# Side-chain substitutions in a minibinder against Drosophila GH14131

This site on the Drosophila protein GH14131 mixes exposed aromatic and aliphatic side chains with arginines, lysines and a glutamate. A binder has to cover the oily patches while accommodating the charges beside them. All structures and outcomes here were computed, and none was measured.

Target sequence: MFSLKLLFILGLAMTAVDSLRIRGRPKELSGDELQKAEDTLNISLAKLAEGDGPNYQLIQIISASYQLVAGSKYVYVAELADESNSKVCNVEILSRPWLEDGTRVTFDCPDGKIEKQHSS

Starting minibinder: SEEEEFDFEFDIDEEEILEGGYVSMKVMDKINALGLWLKKNKGNPRAVKKAEKYAKKQPDFADIIMAIAAEL

Predicted starting complex, target first:
């Protein structure tokens, strides 16, 4: 009786830890993976510039990370330029290409926060 | 369409799960391919059953697989 309850509790704890380690950890990107993340950001910037805005140009990526969710979550620290100035923003892209307008882009910049969506 | 090939393969290799519990972007590509395949097969109960089979085979990704299927 006692040992069965202990085994059950230990089994649940091990399963939960493994799941969190796989699903819950953003990965910092470098090399080819960073290039893929940069390509993803440039696609979204272009689509927003052709649409409702904003019209930003990517100057550089300072850092980027990826997290597997029910979709792909990219988080960037990036220098973006508008017509007048450049600024460092936190940018989040949630990409779910199976959905209509399945890409959500959030710009969190010193001058304010903008959220947009576009199609893949 | 109903005539499109239904032989979709989904398998995440243990080598694609990195040290420290991170996953490679190859896993993202496989998840995106599954999502697009499920979209292509929207309304086909065989596709949902296949997704359930993949979730059982890949318990570490089951929640993600079933969340994608539920969105469609």

Each mutant was compared with the parent, meaning the best design up to that point. All substitutions were in the binder.

## I to M at position 31 and G to W at position 35

The predicted call for this pair was that binding fell sharply. In the parent's second helix, I31 rested against target L68 and G35 grazed target W98. The mutant could not be placed reliably on the target. Tryptophan may have been too bulky, but either substitution could have been responsible.

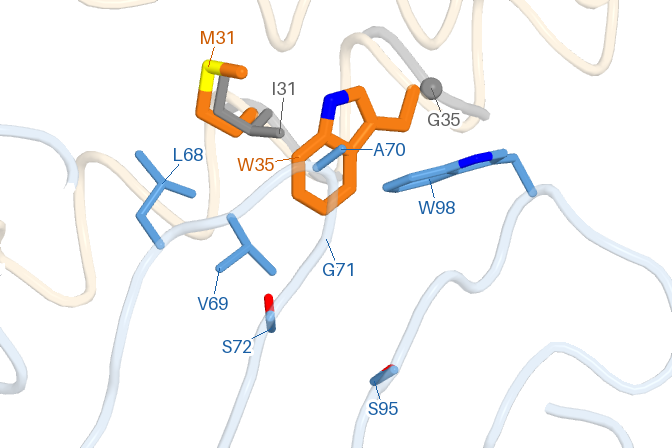
I to M at 31 and G to W at 35, overlaid on the parent's pose near target L68 and W98, with old side chains gray, new ones orange and target residues blue. Each close-up shows one of several predicted models, with close polar atoms joined by dashes; only those that persist from model to model count as bonds in the text.

## L to F at position 18 and L to D at position 72

Together, these substitutions were predicted to strongly disfavor binding. L18, in the first strand, had leaned on target K27, and the terminal L72 on target W98. No dependable complex emerged. A larger ring at one site or a carboxylate against tryptophan at the other could explain the loss.

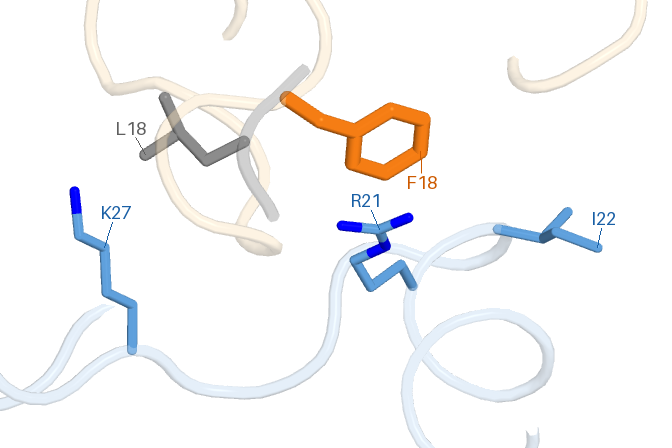
L to F at 18, beside target R21, I22 and K27.

## I to L at position 68

With leucine in place, the modelled binder fell far short of the parent. I68, in the fourth helix, had packed against target W98, whereas the mutant found no convincing pose. The two residues are isomers, so the position of the branch probably mattered.

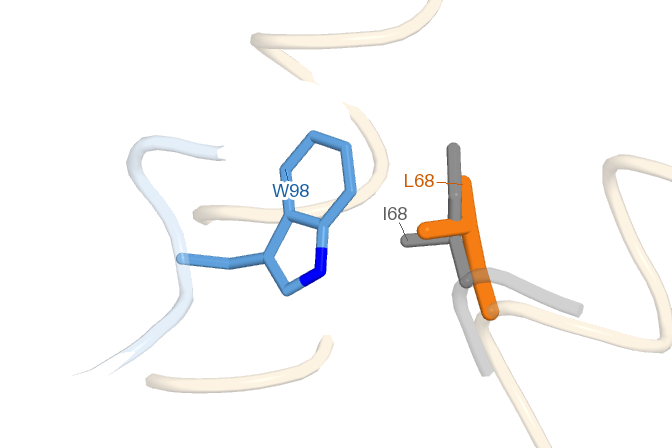
I to L at 68, beside target W98.

## V to A at position 23

When this substitution was made, predicted binding stayed put. V23, in the second strand, only brushed target I22, K27, Y66 and L68. Alanine settled against target L68, while binder M25 lost its contact with target Y74. Valine's extra methyl groups seemed to contribute little, and the parent was retained.

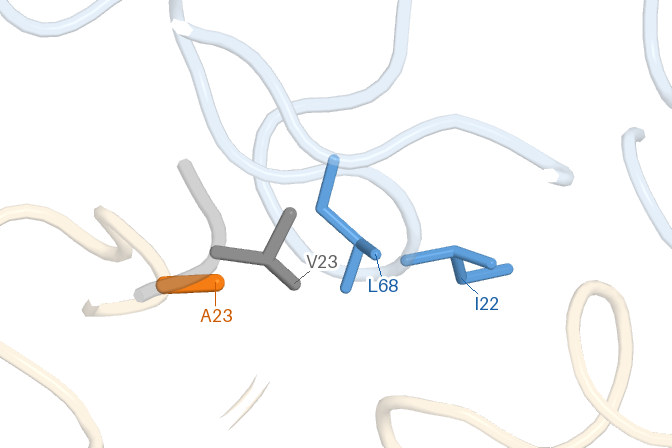
V to A at 23, beside target I22 and L68.

## Y to A at position 22

According to the model, alanine here likely enhanced binding. Y22, also in the second strand, had lain across target R25, P26 and K27; alanine kept only the R25 contact. Elsewhere, binder I31 reached target W98 and binder M28 left target S72. Removing the ring may have let the binder seat more favorably. This mutant became the parent.

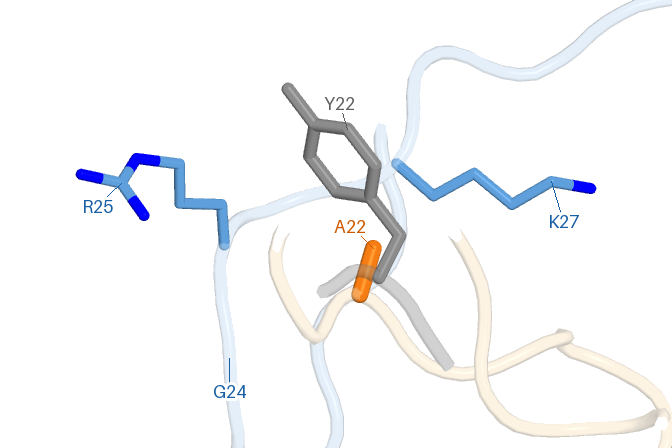
Y to A at 22, with the old binder overlaid on the new pose near target G24, R25 and K27.

## N to W at position 32

The computed verdict on this substitution was a steep drop in binding. N32, in the second helix, had sat against target P97, and the mutant's placement was uncertain. Tryptophan often stacks well on proline, but there was probably no room for it here.

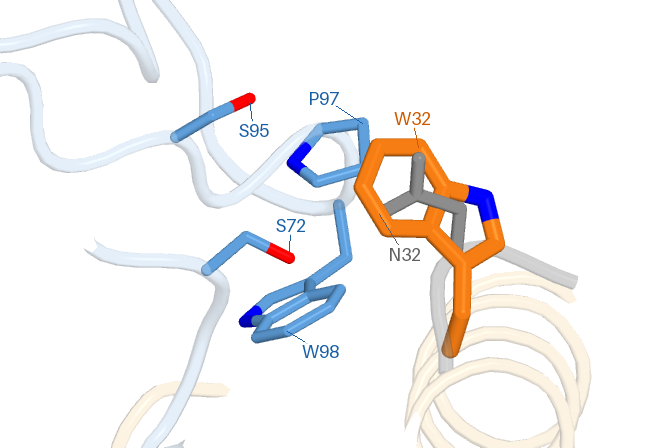
N to W at 32, beside target S95, P97 and W98.

## I to L at position 17

This substitution in the first strand was predicted to disfavor binding. I17 had skimmed target R23, while leucine made no lasting contact. Binder L18 left target K27, binder I31 left target W98, and binder M25 lost its backbone hydrogen bond to target E33.

Binder E19 gained a backbone hydrogen bond to target K27 but approached the like-charged target E33, and binder M28 regained target S72. Isoleucine suits strands better than leucine, so it may have been holding this region in position.

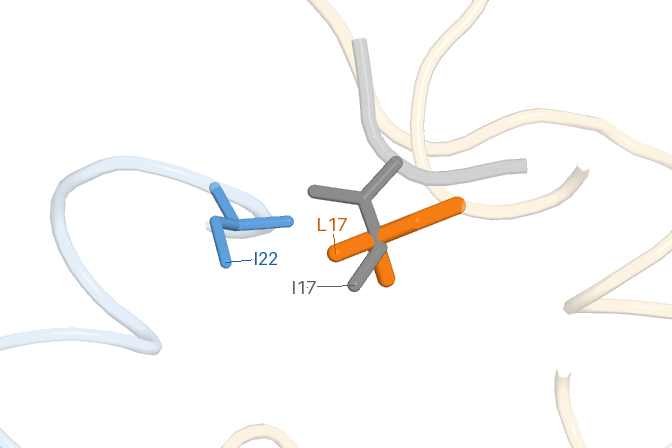
I to L at 17, with the old binder overlaid on the new pose near target I22.

## E to T at position 52

Carrying threonine, the binder appeared in the model to underperform the parent. Neither residue at this third-helix position touched the target consistently, so direct contacts did not explain the result. Binder I31 lost target W98 as binder M28 regained target S72. Threonine's weaker preference for helices may have acted indirectly.

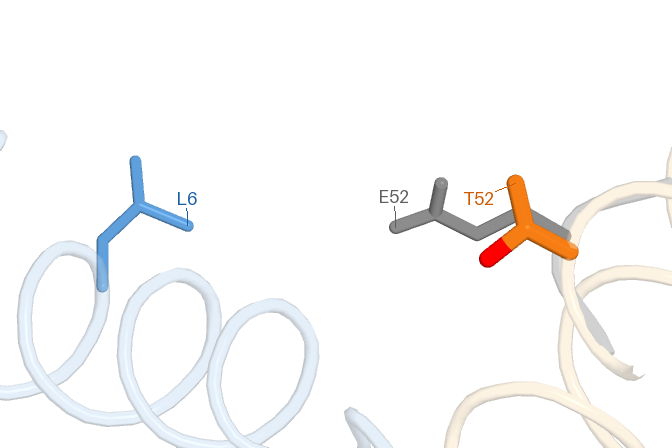
E to T at 52, shown with target L6.

## G to Q at position 35

When glutamine replaced glycine, predicted binding went down sharply. G35 had lain just within reach of target W98, and the mutant had no reliable pose. This time the substitution stood alone, suggesting that the helix passed too close to the target to admit a sizeable side chain.

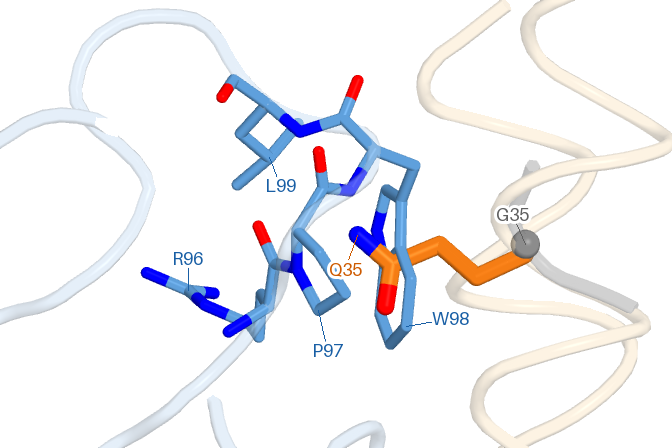
G to Q at 35, overlaid on the parent's pose near target P97, W98 and L99.

## I to L at position 68, with A22 present

The model indicated that leucine likely diminished binding greatly in this parent too. I68 now contacted target A70 as well as W98, and replacing it again left the complex poorly defined. Isoleucine's shape evidently mattered in both backgrounds.

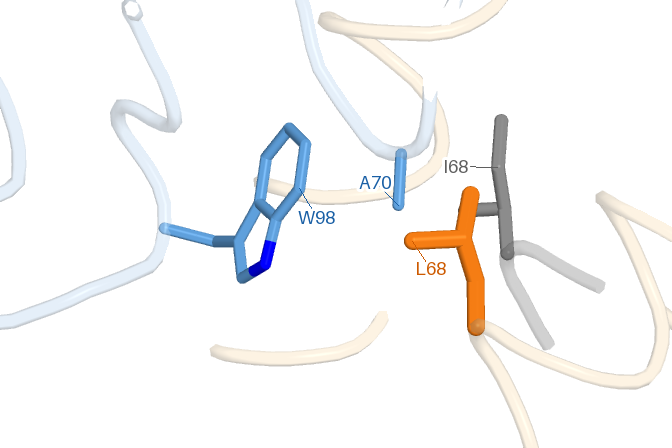
I to L at 68, beside target A70 and W98.

## F to Y at position 61

The prediction for this substitution was much weaker binding. Both rings packed from a binder loop against target R23 and L68, although binder I31 lost target W98 in the mutant. These contacts hardly accounted for so large a loss. One possibility was the cost of burying a hydroxyl without a partner.

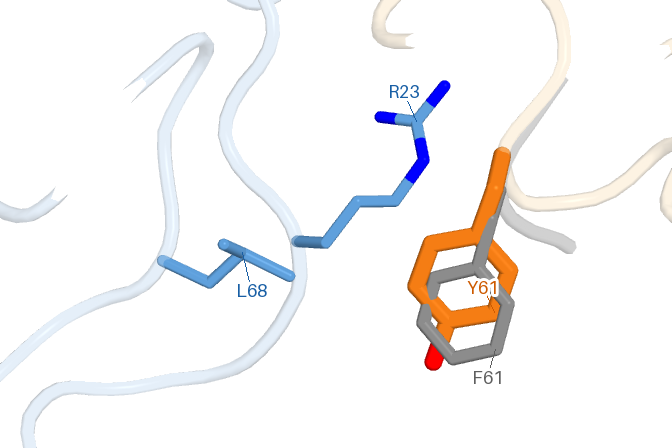
F to Y at 61, beside target R23 and L68.

## D to Q at position 60 and E to M at position 71

These substitutions in the binding region were jointly predicted to favor binding. Loop residue D60 had packed against target R23, forming a salt bridge and a backbone hydrogen bond; glutamine made no persistent contact. E71, in the fourth helix, had formed a salt bridge with target R96, hydrogen-bonded to target W98 and touched target L99. Methionine packed against all of them.

Nonpolar coverage may have outweighed the exposed salt bridges, which compete with water, but neither substitution was tested alone. Both were carried forward.

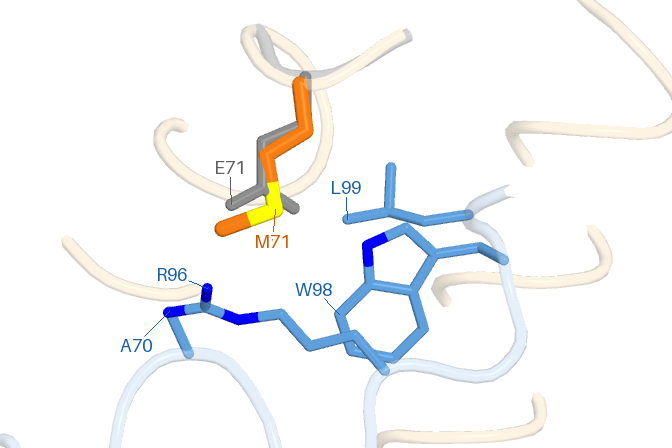
E to M at 71, with the old binder overlaid on the new pose near target R96, W98 and L99.

## L to T at position 72

With threonine at its end, the binder was predicted to outbind the parent. Like leucine, threonine contacted target W98, and binder I31 gained a contact with target G71. A smaller, partly polar residue may have suited the chain's end while allowing a closer fit. This mutant became the parent.

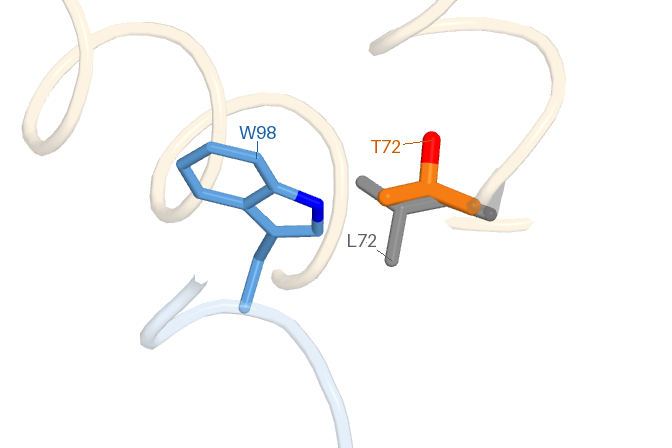
L to T at 72, beside target W98.

## D to G at position 63

Once this substitution was made, computed binding dropped heavily. D63, in the fourth helix, had formed a salt bridge with target R23, whereas glycine merely grazed target I22. The binder shifted: its I64 traded target R23 for I22, its I31 lost target G71 and W98, and its M28 regained target S72. The salt bridge probably anchored the pose, though glycine may also have loosened the helix.

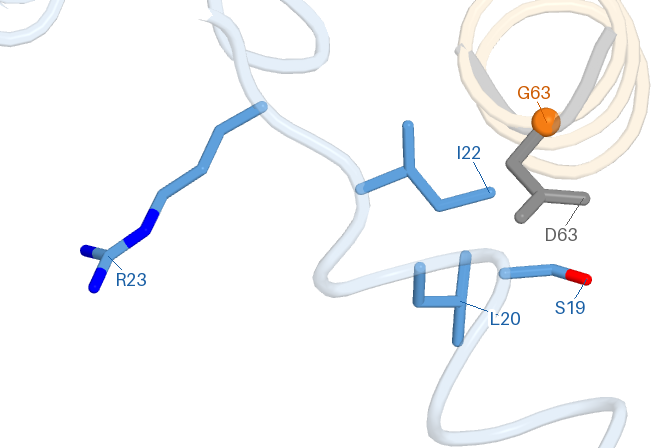
D to G at 63, beside target I22 and R23.

## G to V at position 35

By the model's account, valine likely weakened binding severely. Glycine's light touch on target W98 gave way to an uncertain complex. Every mutant with a side chain here, whether aromatic, polar or aliphatic, had fared similarly, pointing to a lack of space.

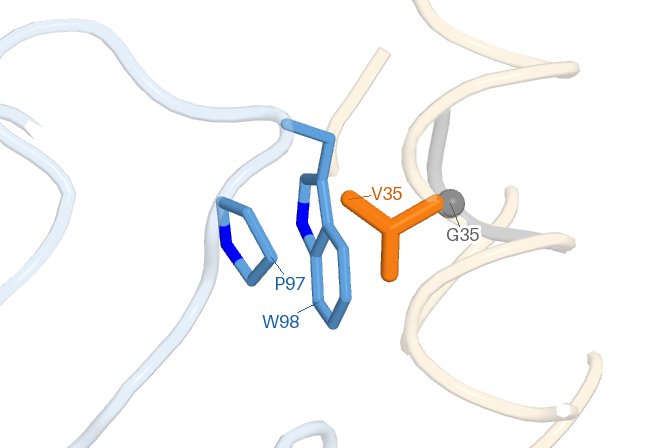
G to V at 35, overlaid on the parent's pose near target P97 and W98.

## A to Q at position 22 and I to M at position 68

The modelled call for this pair was that binding was far down. A22 had contacted target R25, and I68 target A70 and W98; the mutant yielded no trustworthy pose. Losing isoleucine's shape would fit the leucine results, but renewed bulk at position 22 could also have contributed.

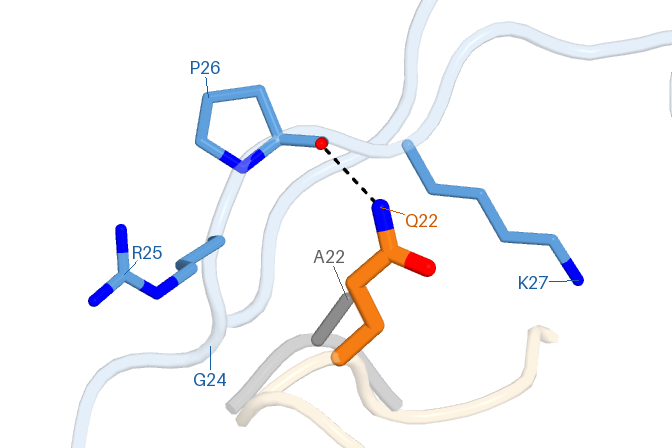
A to Q at 22, beside target R25, P26 and K27.

## K to R at position 39

This second-helix substitution had a neutral influence on predicted binding. Both residues lay against target W98, presumably because either long, positively charged chain can complement an aromatic ring. The parent was kept.

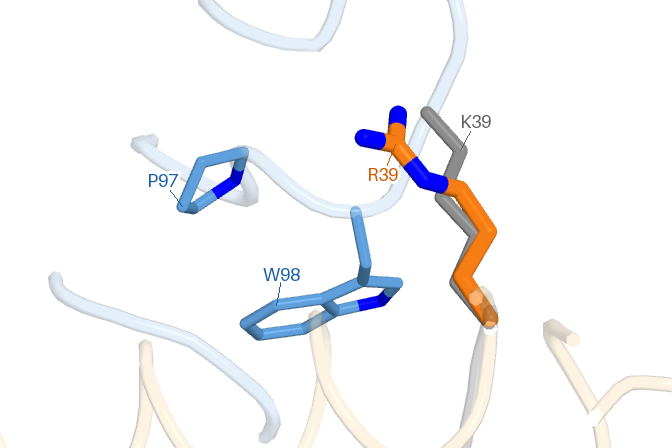
K to R at 39, beside target W98.

## The resulting design

The best design carried Y to A at position 22, D to Q at position 60, E to M at position 71 and L to T at position 72. It was predicted to bind far better than the starting binder, with a confidently modelled interface.

Final sequence: SEEEEFDFEFDIDEEEILEGGAVSMKVMDKINALGLWLKKNKGNPRAVKKAEKYAKKQPQFADIIMAIAAMT

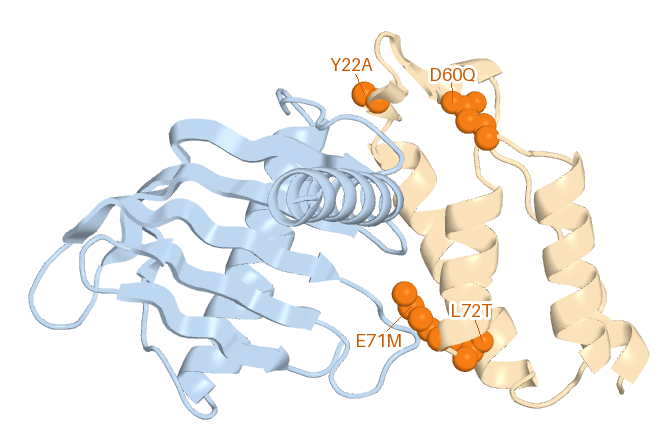
The final complex, with the target pale blue, the binder pale orange and the substituted side chains as orange spheres.

## What this target wants from a binder

The predictions favored a close enclosure of target W98 by binder I31, L36, K39, I68, M71 and T72. Within it, they preferred isoleucine at 68, threonine over leucine at 72 and glycine at neighboring 35, and they accepted lysine or arginine at 39. Methionine at 71 was favored together with glutamine at 60.

Target L68 was covered by the binder's nonpolar V23, V27, I31, F61 and I64, while binder M25 spanned target L29, E33, K36, Y66 and Y74. The models also favored aspartate at 63 opposite target R23 and a small residue at 22 opposite target R25.

They argued against added bulk at binder positions 32 and 35, a hydroxyl on the ring at 61, leucine at 17 or 68, and threonine at 52. Even conservative or distant substitutions could be costly in these predictions.